Interviewer: How does a small helical binder hold a surface where greasy side chains lie among charged ones? That is the problem posed by this site on a Veillonella protein, annotated as a (+)RNA virus helicase C-terminal domain-containing protein.

The target sequence, possibly one domain of it, is: MVTAQDIKERWESLQADEERILFIVGGPGSGKSKLIRELAEQDGWKYIEAKELIDDEFLEIARDLRPDMAKDVMCKALKACGSDVILLDNVNVLFAPILNLKPIELLKTVSAMYPIVVGWRGRFDGDNLFLEHNNNPNYFSFKVEKPDRIVSID

The 66-residue starting binder is: MSFREQLDELLEVAEEYLGPEQVKEFRREAKRLLSSEKNMSPKQEKSILMFLLEFFLDMFGEDEDQ

Modelled complex:
């Protein structure tokens, strides 16, 4: 069973990386949300649901401009949090097609400035990270180049 | 894009990416908003599109852990 201490140890091992990002991966009922809330009890760690970043100001950006402008908007929101680490949960919304985003590229780029721990609904097979959405376990996937950034809890 | 074109795009996206019950709910809400507004100003049209976009995103991002 993966504990909050296991996550903290993995997180500390990544602090020399240019892109400071960790994915906590689990399916429905895996205990992922409980683990993330435990991590949020740490000083300097802030819990945010990804849909909180998708406000009216963001949605008023022209769809074609969103990929280029999303980094700056997200960084501004995260800077306002004033925390050392962002726990970003329920990220499926970032993959909504109407938003016209490149979520993995966006998160990695932002993580060079603001350390992010991502709550990821899905599974990791050792090579690819899969996003589950609406009973589709293969809604989105990408090849993971640095597997140490993935912690599967189920 | 015109109001109707933007609405049609959002309906297409909803049908492609939401579950069947979510699509029914989305279409019902869209019909309700359009039926209440017969001579809409550009401001009212933008408000309806923004509401439906946010409604779609809430459904898309809905937590299913229940």
């Amino acid at each position: 069973m993966v504990t909050a201490q296991d996550i903290k140890e993995r997180w500390e091992s990544l602090q020399a990386d240019e892109e400071r990002i960790l994915f906590i991966v689990g399916g429905p009922g895996s205990g992922k949300s409980k683990l993330i809330r435990e991590l949020a009890e740490q000083d300097g760690w802030k819990y945010i649901e990804a849909k909180e970043l998708i406000d009216d100001e963001f949605l008023e950006i022209a769809r074609d401009l969103r990929p280029d402008m999303a980094k700056d908007v997200m960084c501004k929101a995260l800077k306002a949090c004033g925390s050392d680490v962002i726990l970003l949960d329920n990220v499926n919304v970032l993959f909504a097609p109407i938003l016209n985003l490149k979520p993995i590229e966006l998160l990695k780029t932002v993580s060079a400035m603001y350390p992010i721990v991502v709550g990821w609904r899905g599974r990791f097979d050792g090579d690819n990270l899969f996003l589950e959405h609406n009973n589709n376990p293969n809604y989105f996937s990408f090849k993971v180049e640095k597997p140490d950034r993935i912690v599967s809890i189920d | 894009m015109s109001f109707r074109e933007q609405l049609d795009e959002l309906l297409e996206v909803a049908e492609e990416y939401l579950g069947p019950e979510q699509v029914k709910e989305f279409r019902r809400e869209a019909k309700r908003l359009l039926s209440s507004e017969k001579n809409m100003s550009p401001k009212q049209e933008k408000s309806i599109l923004m509401f439906l976009l946010e409604f779609f995103l809430d459904m898309f991002g809905e937590d299913e852990d229940q």

Designer: Every structure and binding effect here is inferred by computation, and none has been observed. Each mutant carries one substitution in the binder and is compared with the parent sequence, the best design up to that point.

Interviewer: What happens with Tyr17 to Ile, in the first helix?

Designer: It is predicted to impair binding. Tyr17 rests against the target's Pro97 and Tyr139, whereas the mutant cannot be placed reliably. A shorter, branched side chain probably cannot replace the flat ring.

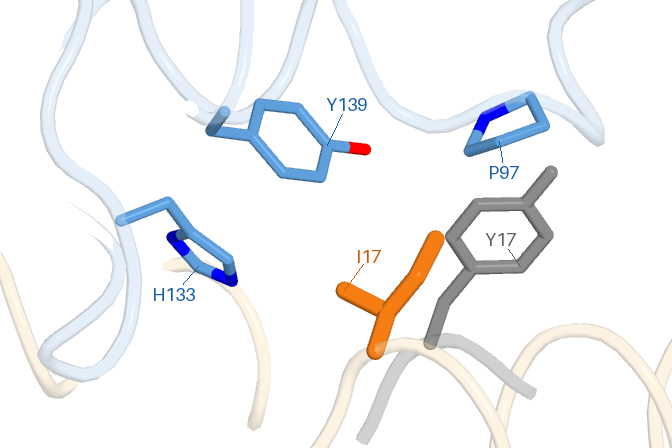
Tyr17 to Ile near Pro97, His133 and Tyr139, with the old side chain gray, the new one orange and target residues blue. These views use one predicted model apiece and draw its polar contacts as dashes; some don't hold up in repeat predictions, and the text doesn't count them.

Interviewer: And Leu18 to His, in the adjoining loop?

Designer: Binding is predicted to diminish. Leu18 only grazes the target's Asn134, and with histidine the binder's placement becomes uncertain. So faint a contact does not explain the loss.

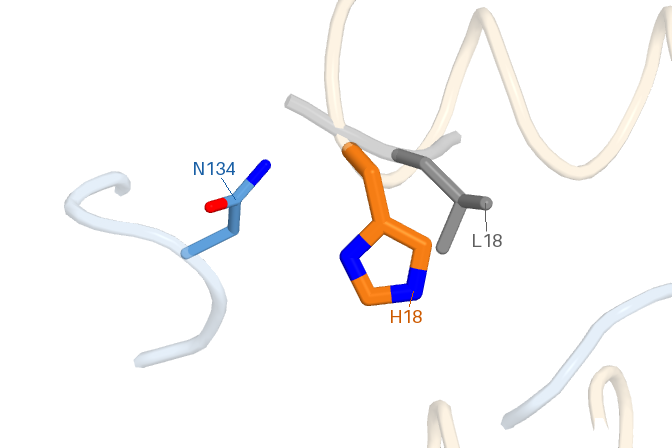
Leu18 to His beside target Asn134, with the mutant laid onto the earlier pose.

Interviewer: What about Asp63 to Ser, in the tail?

Designer: Predicted binding stays about the same. The aspartate brushes the target's Asn90 and Arg121, and serine brushes only Arg121, so the negative charge seems to contribute little. The parent sequence stays.

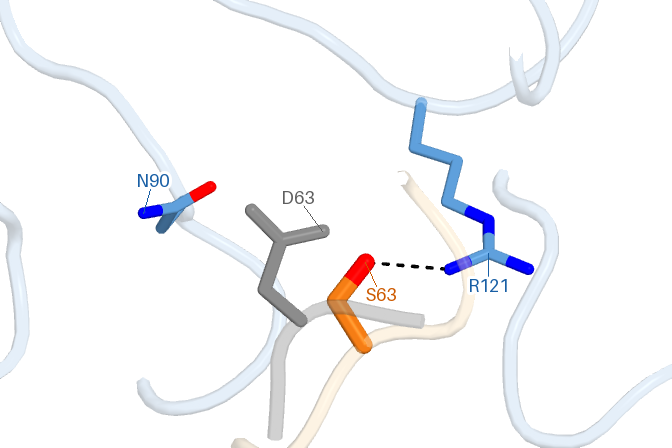
Asp63 to Ser with target Asn90 and Arg121.

Interviewer: How does Phe60 to Val, in the third helix, fare?

Designer: This substitution is predicted to impair binding. Phe60 nestles among the target's Asn92, Val93, Phe95, Ala96, His133 and Tyr139. The mutant has no dependable binding position, plausibly because valine is too small to span that patch.

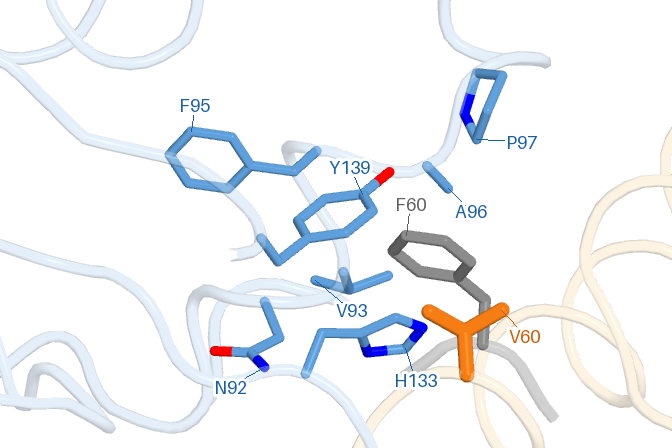
Phe60 to Val amid target Asn92, Val93, Phe95, Ala96, Pro97, His133 and Tyr139.

Interviewer: What does Asp63 to Thr do?

Designer: It is predicted to leave binding essentially unchanged. Threonine gives up the aspartate's faint contacts and makes no lasting ones. Elsewhere the binder's Leu10 meets the target's Ile98, without evident benefit.

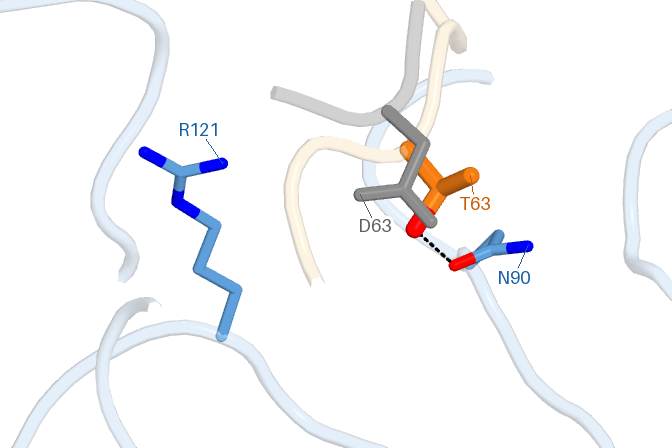
Asp63 to Thr near target Asn90 and Arg121.

Interviewer: And Asp63 to Leu?

Designer: No real change in binding is predicted, and leucine just skims the target's Arg121. Charged, polar and greasy side chains perform alike here, presumably because the position is peripheral. Asp63 remains.

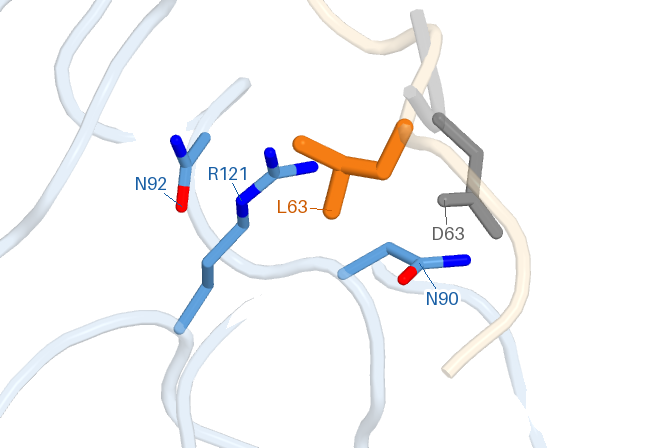
Asp63 to Leu with target Asn90, Asn92 and Arg121.

Interviewer: What of Met50 to Val, in the third helix?

Designer: That is predicted to improve binding, and it enters the parent sequence. Methionine lies against the target's Leu59 and Glu60; valine keeps both and adds Asp56. The binder's Glu9 also draws against the target's Arg63, and its Lys46 against Glu60. A compact side chain may let the surfaces settle closer.

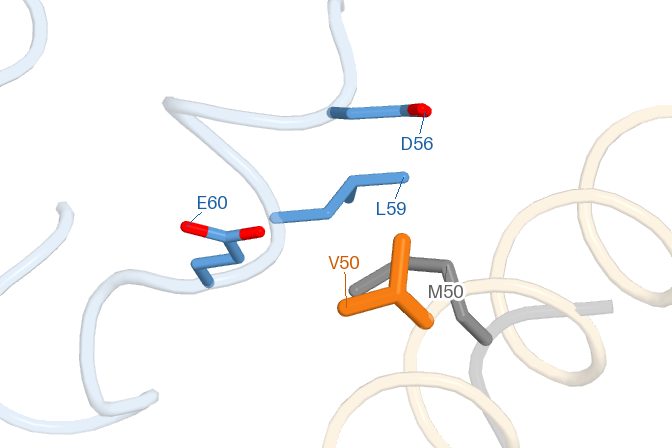
Met50 to Val with target Asp56, Leu59 and Glu60.

Interviewer: One helical turn away, what does Lys46 to Gln do?

Designer: Binding is predicted to hold steady. Lysine leans on the target's Glu60, while glutamine hydrogen bonds to that residue's backbone. It looks like an even trade, and Lys46 stays.

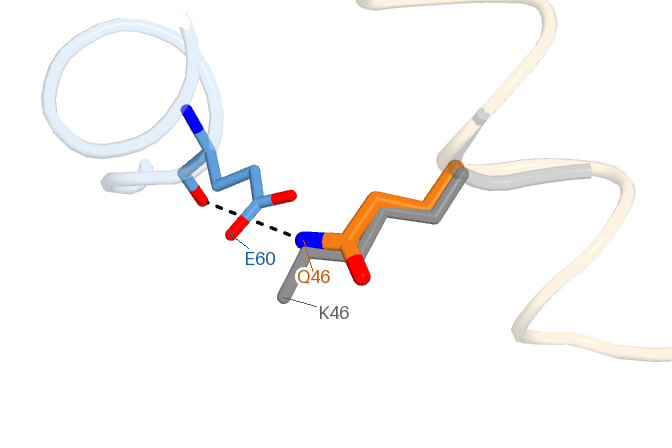
Lys46 to Gln beside target Glu60.

Interviewer: And Phe60 to His?

Designer: It is predicted to diminish binding sharply. In the present parent sequence, Phe60 also reaches the target's Pro97, and its backbone hydrogen bonds to His133. With histidine, no trustworthy arrangement emerges. Taken with valine, this suggests the patch needs both size and hydrophobicity, which a smaller, polar ring lacks.

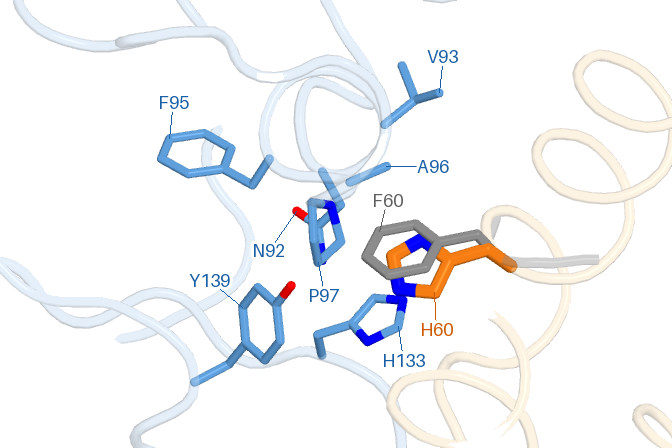
Phe60 to His, laid onto the earlier pose, amid target Asn92, Val93, Phe95, Ala96, Pro97, His133 and Tyr139.

Interviewer: How about Leu57 to Val, in the same helix?

Designer: Valine here is predicted to impair binding. Leu57 fits against the target's Leu59, Val93 and Leu99, and the mutant's placement is doubtful. Valine is just as nonpolar in character but shorter, so reach probably matters.

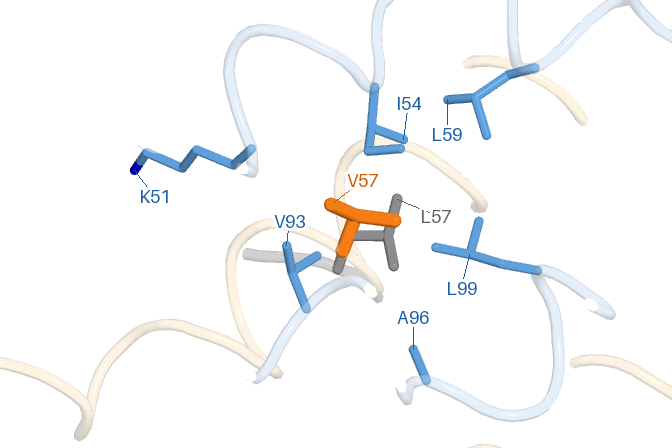
Leu57 to Val with target Lys51, Ile54, Leu59, Val93, Ala96 and Leu99.

Interviewer: What follows from Tyr17 to Phe?

Designer: Predicted binding hardly moves. Phenylalanine keeps the contacts with the target's Pro97 and Tyr139. Set beside isoleucine, this suggests that the ring matters and the hydroxyl is dispensable. Tyr17 is retained.

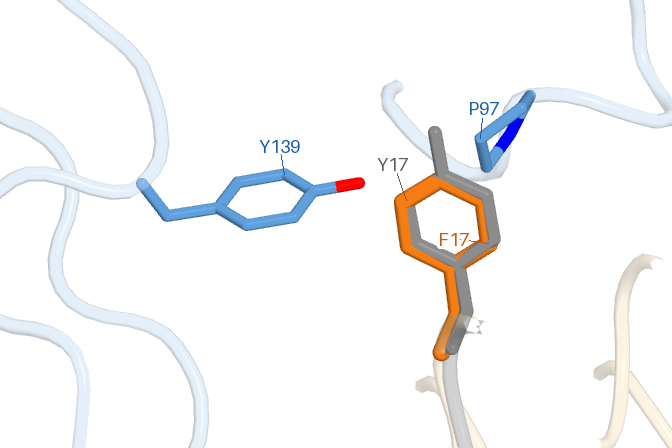
Tyr17 to Phe with target Pro97 and Tyr139.

Interviewer: And Glu9 to Gln, in the first helix?

Designer: The change is predicted to diminish binding. Glu9 forms a salt bridge with the target's Arg63 and touches Ile98, but glutamine keeps only Ile98. Since the side chains are nearly the same shape, the lost charge is the likely cause.

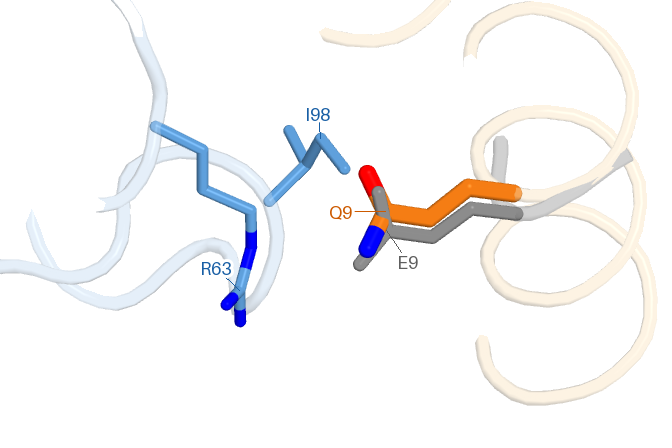
Glu9 to Gln with target Arg63 and Ile98.

Interviewer: What does Leu53 to Gln, in the third helix, do?

Designer: It is predicted to boost binding greatly, and it joins Val50 in the parent sequence. Glutamine preserves leucine's contacts with the target's Leu59 and Ile98, while adding hydrogen bonds to the Leu59 backbone and to Arg66. Its amide apparently satisfies polar groups that leucine cannot.

The neighbors shift too. The binder's Val13 and Phe56 now meet the target's Pro97, and Leu57 meets Ile98, while Tyr17 leaves Tyr139.

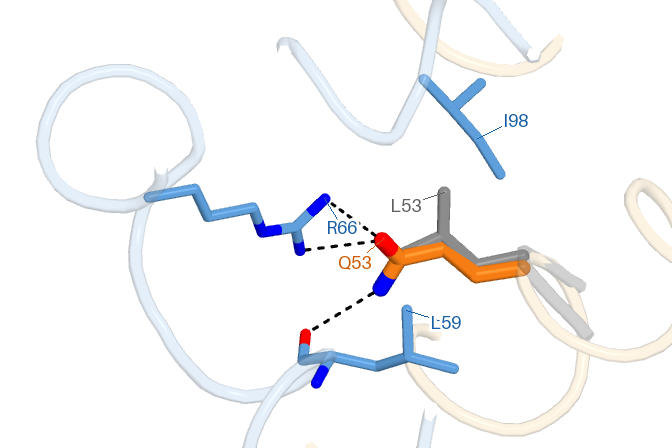
Leu53 to Gln with target Leu59, Arg66 and Ile98.

Interviewer: On that background, what about Leu57 to Ala?

Designer: Alanine is predicted to impair binding severely. Leucine here contacts the target's Val93, Ile98 and Leu99, whereas alanine scarcely reaches Val93. A new contact between the binder's Phe56 and the target's Ala96 does not compensate. As with valine, shortening probably leaves a hydrophobic space unfilled.

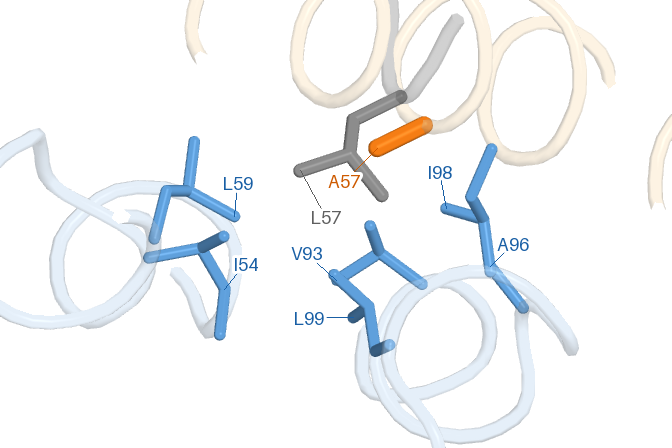
Leu57 to Ala with target Ile54, Leu59, Val93, Ala96, Ile98 and Leu99.

Interviewer: And Gln53 to Tyr?

Designer: Binding is predicted to diminish greatly. Tyrosine lies against the target's Leu59, Arg66 and Ile98, and the binder's Tyr17 regains Tyr139, but glutamine's hydrogen bonds are gone. Leucine lacks them too, so well-placed polar bonds seem to count for more here than bulk.

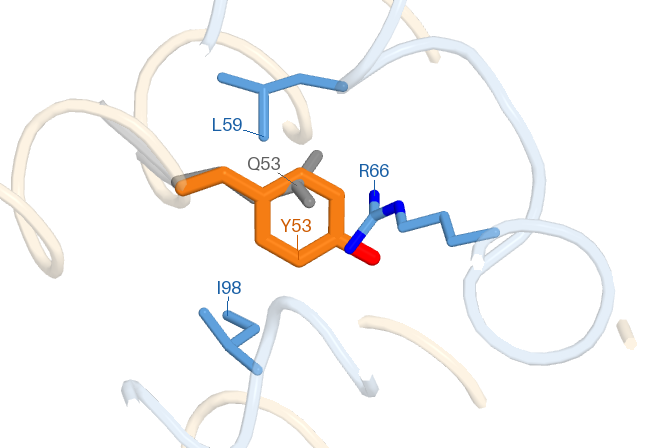
Gln53 to Tyr with target Leu59, Arg66 and Ile98.

Interviewer: How does Tyr17 to Phe behave with Gln53 present?

Designer: It is again predicted to make little difference to binding. Either ring rests on the target's Pro97, so the hydroxyl still seems optional. The parent sequence keeps tyrosine.

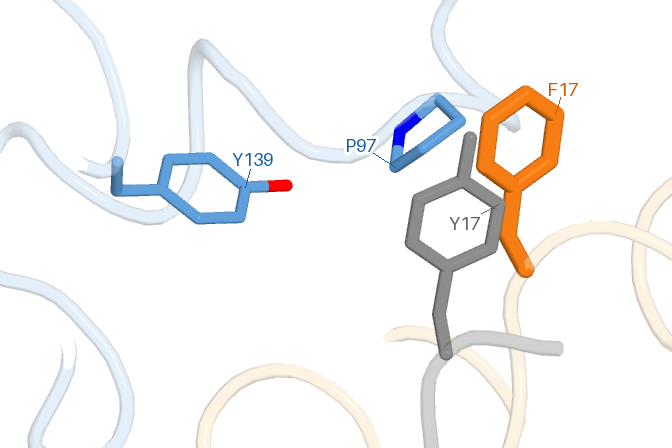
Tyr17 to Phe with target Pro97 and Tyr139.

Interviewer: What about Phe56 to Tyr, in the third helix?

Designer: This one is predicted to improve binding and is carried forward. Both rings cover the target's Pro97 and Ile98. Meanwhile the binder's Leu57 loses the target's Val93, and Phe60 loses Phe95. No hydrogen bond to the target appears for the hydroxyl, so the contacts leave the gain unexplained.

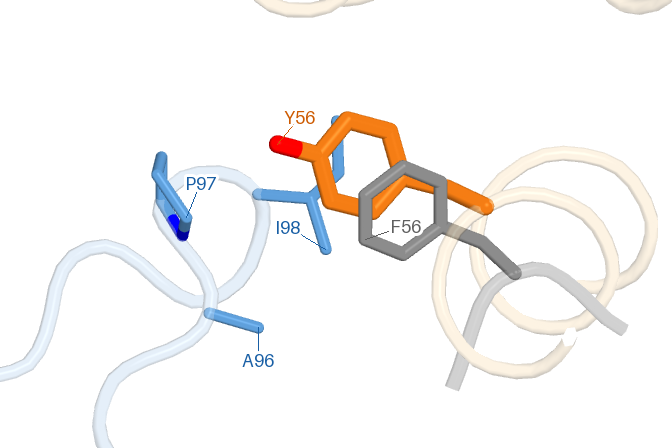
Phe56 to Tyr with target Ala96, Pro97 and Ile98.

Interviewer: And Gln66 to Ile, at the binder's C-terminus?

Designer: The predicted effect on binding is negligible. Neither side chain keeps a stable contact with the target, so the extra hydrophobic surface probably has nothing to engage. Gln66 stays.

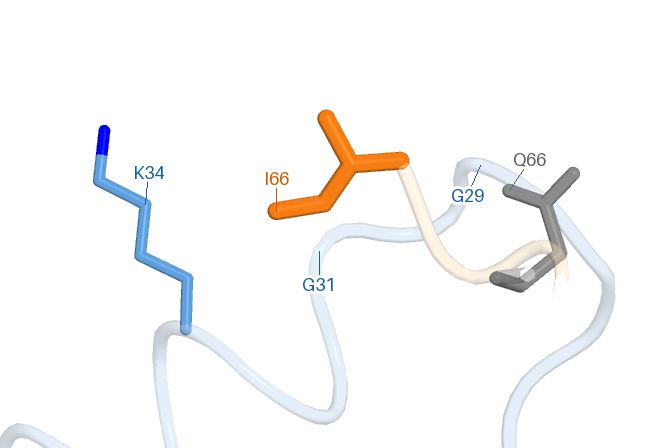
Gln66 to Ile with target Gly29, Gly31 and Lys34, the old binder laid onto the new pose.

Interviewer: What does Lys46 to Thr do?

Designer: It is predicted neither to improve nor to impair binding appreciably. Lysine has no persistent target contact in this parent sequence, while threonine touches the target's Glu60. As with glutamine, contact at this edge seems to add little, and Lys46 remains.

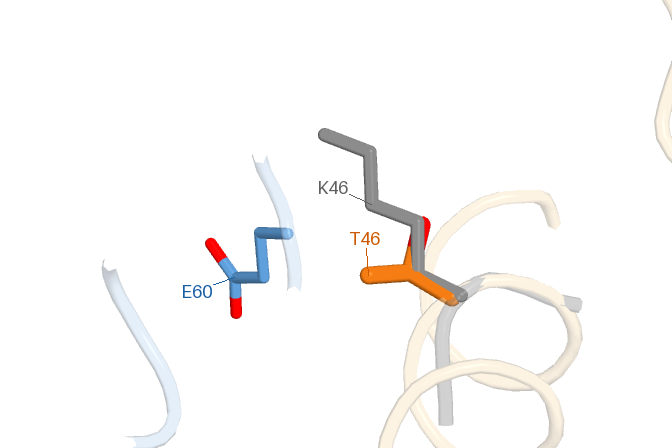
Lys46 to Thr beside target Glu60.

Interviewer: Which design comes out best overall?

Designer: The one combining Met50 to Val, Leu53 to Gln and Phe56 to Tyr. It is predicted to bind far better than the starting binder, with a confidently modelled interface.

Its sequence is: MSFREQLDELLEVAEEYLGPEQVKEFRREAKRLLSSEKNMSPKQEKSILVFLQEFYLDMFGEDEDQ

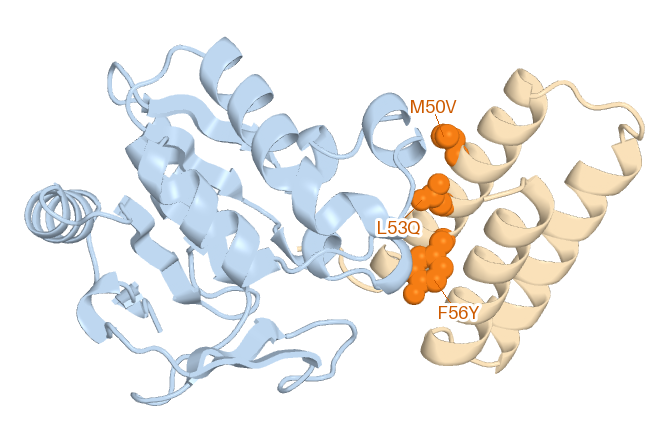
The final complex, with the target pale blue, the binder pale orange and side chains that differ from the start as orange spheres.

Interviewer: So what does this target want from a binder?

Designer: The predictions favor a well-filled hydrophobic center around the target's Pro97, Ile98 and Leu99. That means phenylalanine at binder position 60, extending to the target's His133 and Tyr139, and leucine at 57. Position 17 takes either tyrosine or phenylalanine, while 56 prefers tyrosine. The binder's Leu10 and Val13 also line this patch, though neither is varied.

Beside that center, they favor compact valine at 50, glutamine at 53 to hydrogen bond with the target's Leu59 backbone and Arg66, and glutamate at 9 to pair with Arg63. The binder's Asp58 also pairs with the target's Lys51, but its contribution is untested.

They argue against shortening 57, a small or polar side chain at 60, leucine or tyrosine at 53, neutralizing 9, isoleucine at 17 and histidine at 18. Positions 46, 63 and 66 tolerate the substitutions tried, with little predicted gain.